Client: The target is a HEPN domain-containing protein from Sphingopyxis: MATNVKPYPGEQAGPISLRLLADQYRRAAVLLRDNGQRGHPMSWAPFRLTAVQAIELYLTAFLLHRGSSAVEVRRMGHHLGLRAEAAAIAGLQLRKRTHDHLISLSASREYLVTRYCPDGLETASQINRLAATLAEVTHKTAVAGASFPSQSVIDR

The starting minibinder is: SYRYRLTYEAESGKEVVMEAEVDGNDVTITVSVDGVEESFSGTVDRSDADAVAEAIDEVQPKLDKKQKEVEPTPATLDEFVSAIQQ

This is the structural model for those sequences.
Amino acid sequence: MATNVKPYPGEQAGPISLRLLADQYRRAAVLLRDNGQRGHPMSWAPFRLTAVQAIELYLTAFLLHRGSSAVEVRRMGHHLGLRAEAAAIAGLQLRKRTHDHLISLSASREYLVTRYCPDGLETASQINRLAATLAEVTHKTAVAGASFPSQSVIDR
Amino acid sequence: SYRYRLTYEAESGKEVVMEAEVDGNDVTITVSVDGVEESFSGTVDRSDADAVAEAIDEVQPKLDKKQKEVEPTPATLDEFVSAIQQ
């Protein structure tokens, strides 16, 4: 029996388009990181939010590319730890420190803290640690040619 | 063998010194700030950037526990990894 469920926004998005969107959030994160102020934890909240969103999209695109269904990925919610564990099973080889950081981001609910909890920002992970995690995830989730399910474009 | 030294300013404003001594695949990494020092010594496949980075990972978190906000930028880390891979 088919369920009568409205389409979830972005449900039809593929790995290539999600990675392009992740790139936009990463570019924004870089600018926002440079705009933060030492001694003012809230000044980096926009960086943290955009970096976490970029990481989530990179991992989501990787999982879809590796054959996870949109339903499976949606069930993970915003849990970067669940995404990191699924990505590891699917062959993503993050350094232990990066993988553990993704687990800690999920455990601390940094997605919600950066949006709604100013006091939580004083105990958030180091800015450079988050930047390093974003950089490694960006690099290692890259897929050669994106041929699954992309079409090759003749390079002229 | 060779020795490489890199100095950077951490988010805390503190000066951090990272030093590597490389002899073949035998690598010693020392990181210090404000007189607090942590080190790693071991065999590392220097052709593998992740293996080099993981050796640094043996040091940086220990230092972070003692001296908060001492993590390098990704660019600084990449520079140090590249120097060890030479």

Consultant: All structures and binding outcomes here are computed, and none has been measured.

Client: How would you characterise the impact of the binder mutations E9->Q and A10->Q on the bound state?

Consultant: It is predicted to be greatly destabilised. In the first strand, E9 forms a salt bridge with the target's R38, which A10 only grazes. The candidate has no reliable pose. Losing the charge may matter, but the mutations' effects cannot be separated.

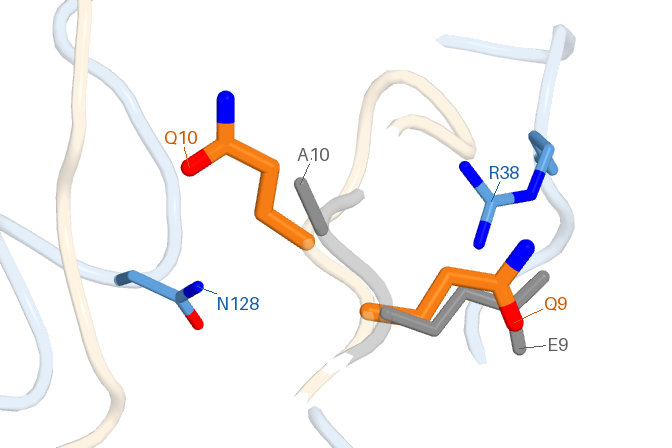
E9->Q and A10->Q by the target's R38 and N128, with old side chains gray, new ones orange and target residues blue. Dashes in these pictures mark polar contacts in a single prediction; only those that persist from model to model count as bonds in the text.

Client: How does A53->E alter recognition of the target?

Consultant: Predicted recognition worsens, and the binding mode becomes uncertain. A53, in the first helix, rests against the target's R95. Glutamate complements that charge but may be too large for the spot.

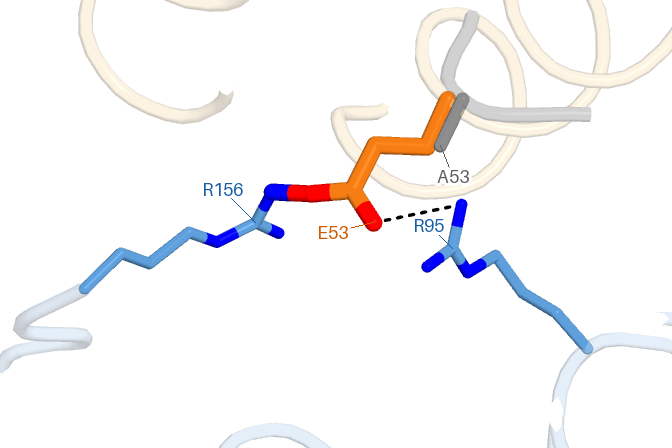
A53->E with the target's R95 and R156.

Client: Which direction does affinity move with A10->L?

Consultant: Sharply downward, in the prediction, with no dependable pose. Alanine's marginal contact with the target's R38 doesn't explain that. Perhaps larger side chains disturb the binder's own packing here.

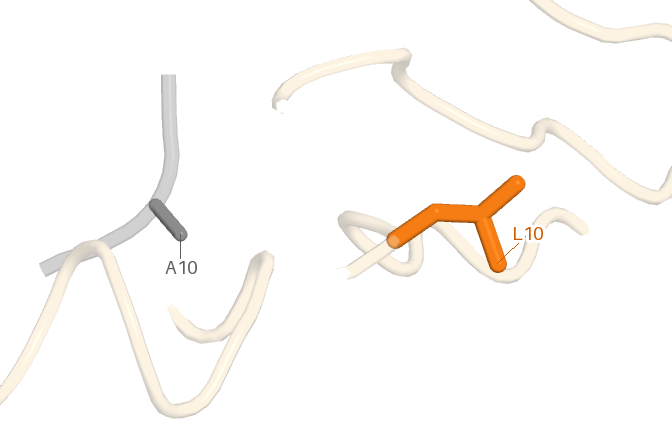
A10->L in the binder.

Client: Does D57->P tighten or loosen the modelled complex?

Consultant: It loosens it greatly. D57 makes salt bridges with the target's R95 and R97. Proline removes the charge and tends to break helices, and either could explain why no convincing pose emerges.

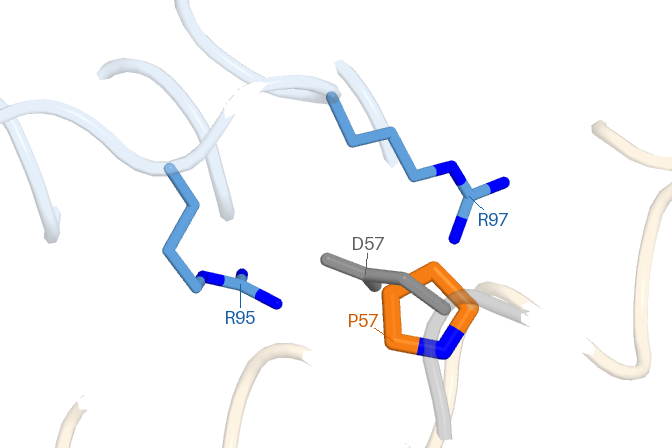
D57->P with the target's R95 and R97.

Client: Tell me whether Q60->E leaves binding better or worse than the template, our best design so far.

Consultant: Neither; predicted binding is about equal. Q60, in the first helix, just brushes the target's R97. Glutamate packs against it and adds a salt bridge, to no evident benefit, so the template stays.

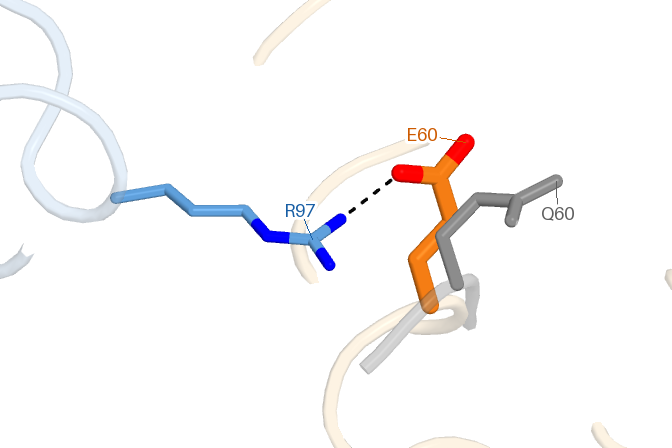
Q60->E with the target's R97.

Client: What do D57->I and E71->D do to the bound state?

Consultant: They destabilise it severely in the model, leaving no trustworthy pose. The binder's loop residue E71 forms salt bridges with the target's R97 and R129, and its backbone hydrogen-bonds to Q126 and N128. Aspartate keeps the charge with less reach, while isoleucine removes the charge at 57. Either could be responsible.

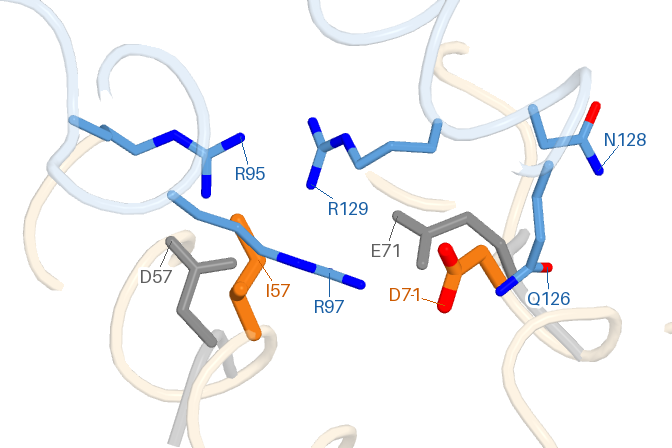
D57->I and E71->D with the target's R95, R97 and R129.

Client: How does P72->N change recognition?

Consultant: Predicted recognition is far worse, and the pose is unresolved. P72 hardly meets the target's N128, so contacts explain little. Its rigid ring may shape the loop that presents the binder's E71.

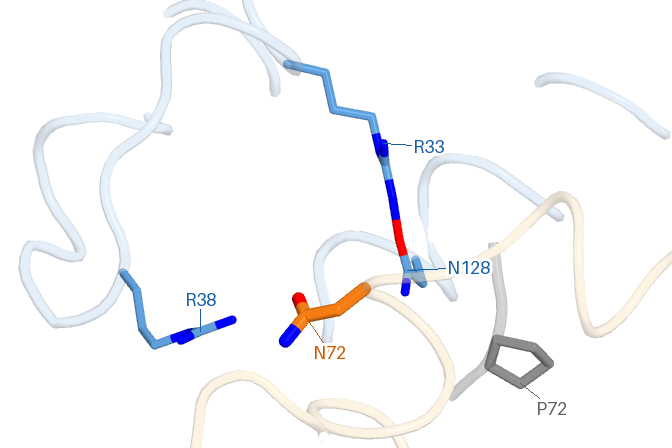
P72->N with the target's R33, R38 and N128.

Client: Which way does affinity go with A53->S?

Consultant: Downward, by the prediction. Serine still packs against the target's R95 and gains a backbone hydrogen bond to it, so the contacts don't explain the drop. Together with the glutamate result, this suggests a preference for a small, nonpolar, helix-favoring residue.

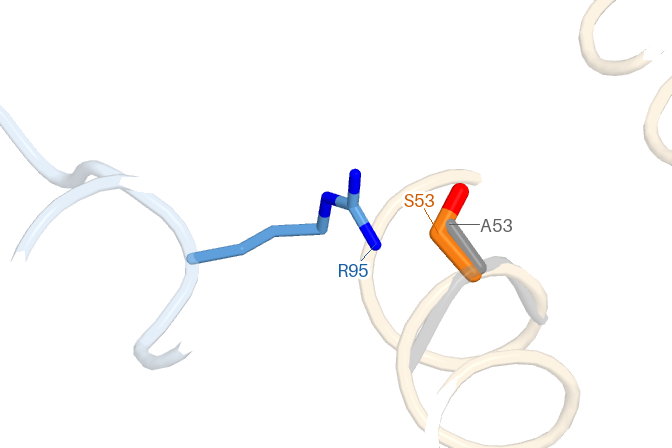
A53->S with the target's R95.

Client: Do E69->K and T73->S tighten or loosen the complex?

Consultant: They tighten the modelled complex greatly, and this candidate becomes the template. Both lie in the binder's loop. K69 packs against the target's Q126, which glutamate only skimmed. S73 keeps threonine's faint contact with N128 but not with R33. Elsewhere, the binder's E11 loses its hold on N128, and D57 its salt bridge to R97. The Q126 packing may help, but neither mutation can be credited alone.

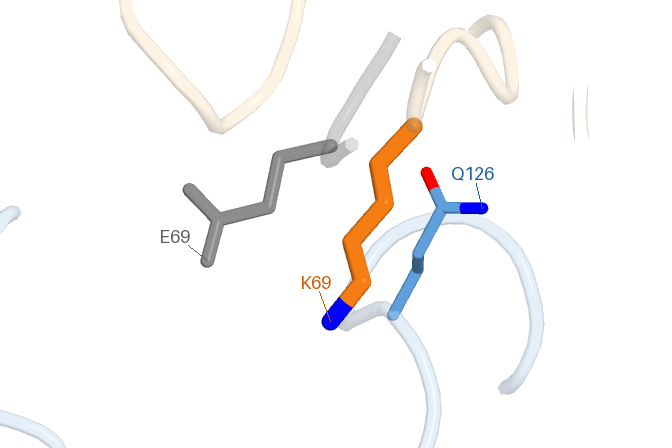
E69->K with the target's Q126.

Client: Is binding better or worse with E54->N and D57->N?

Consultant: Much worse, as predicted, with no credible pose. In the template, the binder's E54 packs against the target's R95, while D57 makes a salt bridge to R95 and lies against R97. Neutral amides probably suit this positive patch less well, though each mutation's share is unknown.

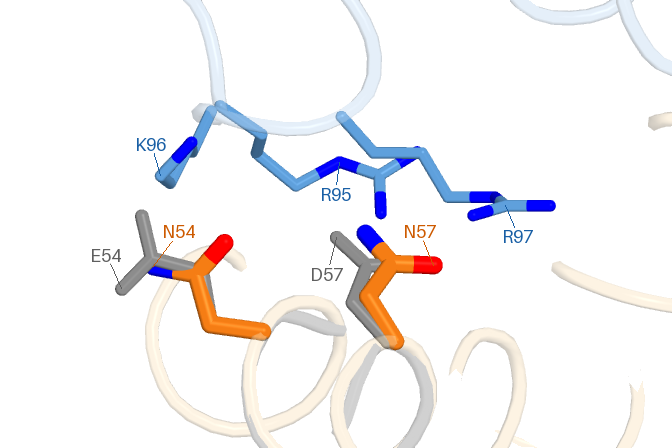
E54->N and D57->N with the target's R95, K96 and R97.

Client: How is the bound state affected by K69->S and E71->F?

Consultant: It is expected to be heavily destabilised, and the model cannot place the binder with confidence. Serine offers less to pack against the target's Q126 than lysine, and phenylalanine cannot make glutamate's salt bridges to R97 and R129. Both may contribute.

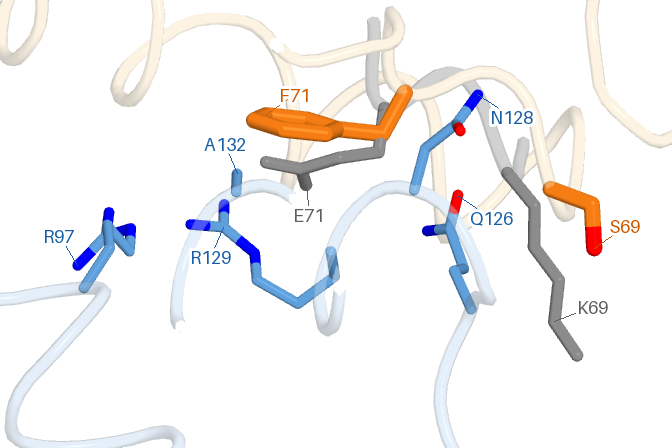
K69->S and E71->F with the target's R97, Q126 and R129.

Client: What happens to recognition with Q60->M and P74->L?

Consultant: It worsens in the prediction. Q60 packs against the target's R97 in this template, whereas methionine only grazes it. In the binder's second helix, leucine extends P74's contact with the target's A131 to A132 and A135. That wider contact brings no net gain, and which mutation is costly remains open.

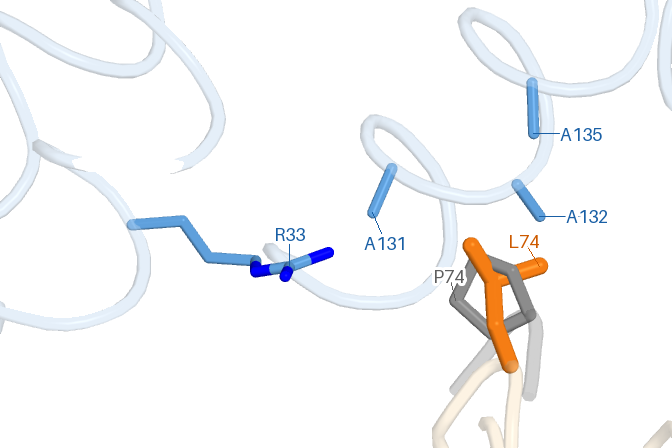
P74->L with the target's A131, A132 and A135.

Client: Where does affinity head with E71->K?

Consultant: Predicted affinity falls steeply, and no firm pose remains. A positive charge replaces the glutamate that bridges the target's R97 and R129, probably turning attraction into repulsion.

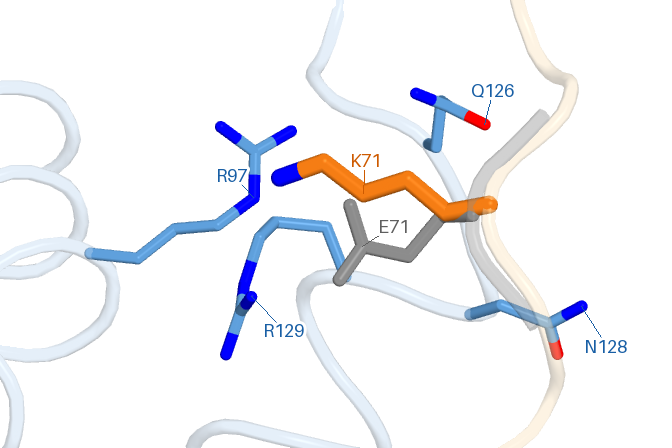
E71->K with the target's R97, Q126, N128 and R129.

Client: In the model, does Q60->F tighten or loosen the complex?

Consultant: It tightens it, giving a new template. Phenylalanine has less contact with the target's R97 than glutamine did, but the binder's P61 now packs against R97, and E11 regains its hydrogen bond to the backbone of N128. The benefit may be indirect, through a shift in how the binder sits.

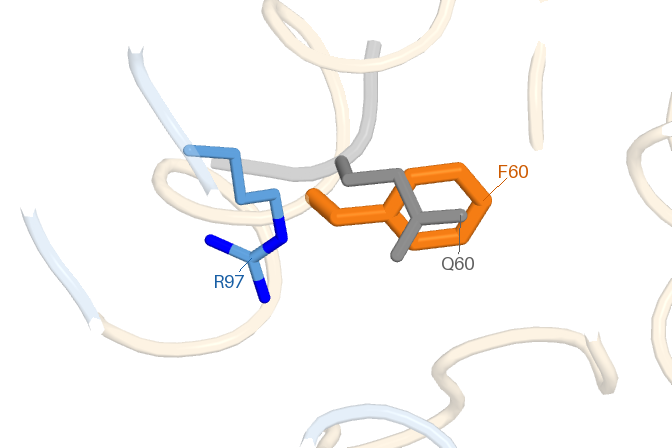
Q60->F with the target's R97.

Client: Does E11->G leave binding better or worse?

Consultant: Neither; computed binding is about equal, and the template keeps E11. This loop residue packs against the target's Q126 and I127 and hydrogen-bonds to R38 and the backbone of I127 and N128. Glycine retains only a light touch on R38, so those interactions appear dispensable.

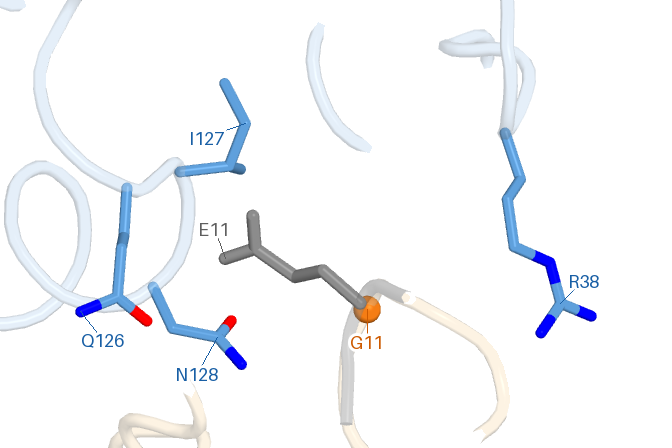
E11->G with the target's R38, Q126, I127 and N128.

Client: How would you describe the bound state after P61->D?

Consultant: It is predicted to be stabilised, and this candidate is now the template. Proline packs against the target's R97, whereas aspartate forms a salt bridge with it. Removing a proline from within the first helix may also help.

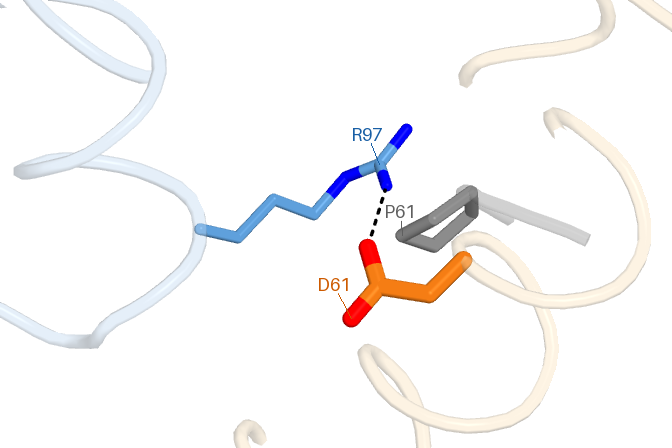
P61->D with the target's R97.

Client: How do E71->T and P72->K affect recognition?

Consultant: Predicted recognition deteriorates badly, without a reliable pose. Threonine cannot make glutamate's salt bridges to the target's R97 and R129, and lysine replaces the rigid proline beside N128. Changing either position alone has already been costly, so both may contribute.

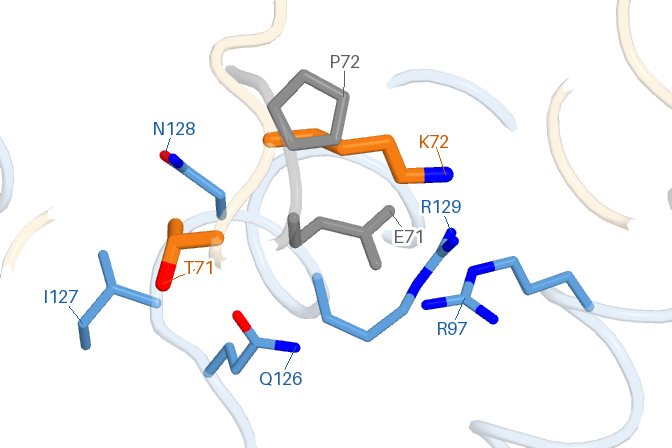
E71->T and P72->K with the target's R97, N128 and R129.

Client: In which direction does E71->W move affinity?

Consultant: Far downward, in the model. Tryptophan keeps the backbone hydrogen bonds to the target's Q126 and N128 and packs against R97, N128 and R129, but the salt bridges vanish. The binder also loses E11's hydrogen bond to N128 and P74's packing on A132. Bulk apparently cannot replace a well-placed negative charge.

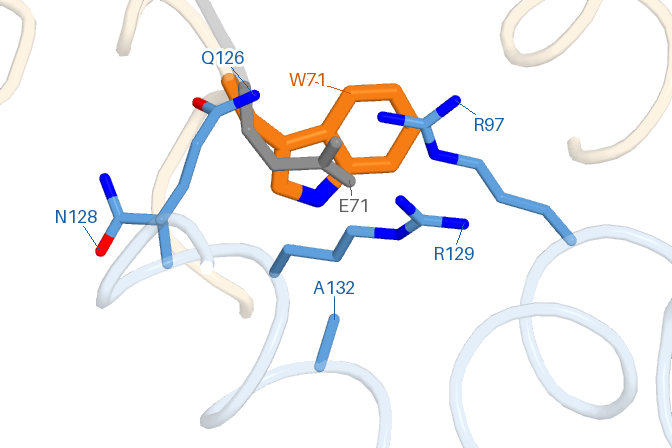
E71->W with the target's R97, Q126, N128 and R129.

Client: Which design is best overall?

Consultant: The one carrying Q60->F, P61->D, E69->K and T73->S. Its interface is confidently modelled, and it is predicted to bind far better than the start: SYRYRLTYEAESGKEVVMEAEVDGNDVTITVSVDGVEESFSGTVDRSDADAVAEAIDEVFDKLDKKQKKVEPSPATLDEFVSAIQQ

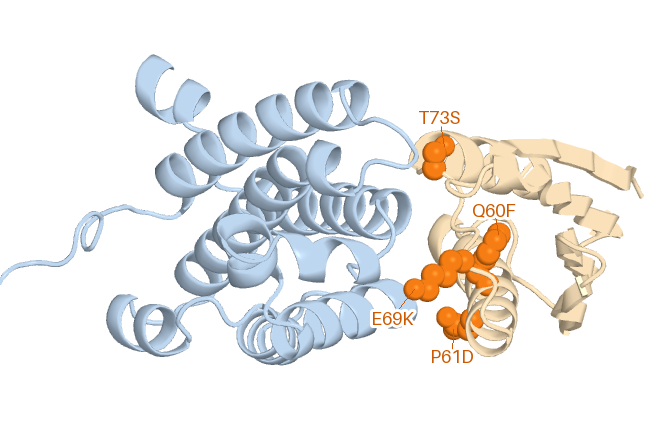
The final complex, with the target pale blue, the binder pale orange and side chains that differ from the start as orange spheres.

Client: What does this target want from a binder?

Consultant: The predictions favor acidic side chains facing its basic residues. The clearest case is the binder's E71, bridging the target's R97 and R129. Along the first helix, D57 pairs with the target's R95, D61 and D64 with R97, and D50 with K140, while the strand's E9 pairs with R38. D50 and D64 are never varied, and E9 never alone.

On the binder, they also favor alanine at 10 and 53, phenylalanine at 60, proline at 72, and K69 together with S73. The loop backbone at 70 and 71 hydrogen-bonds to the target, P74 rests on the target's A131 and A132, and position 11 tolerates glycine.

They argue against replacing E71 or D57, putting proline within the first helix, and enlarging the alanines at 10 and 53. An added contact is not enough by itself, as the salt bridge from E60 and the hydrogen bond from S53 bring no predicted gain.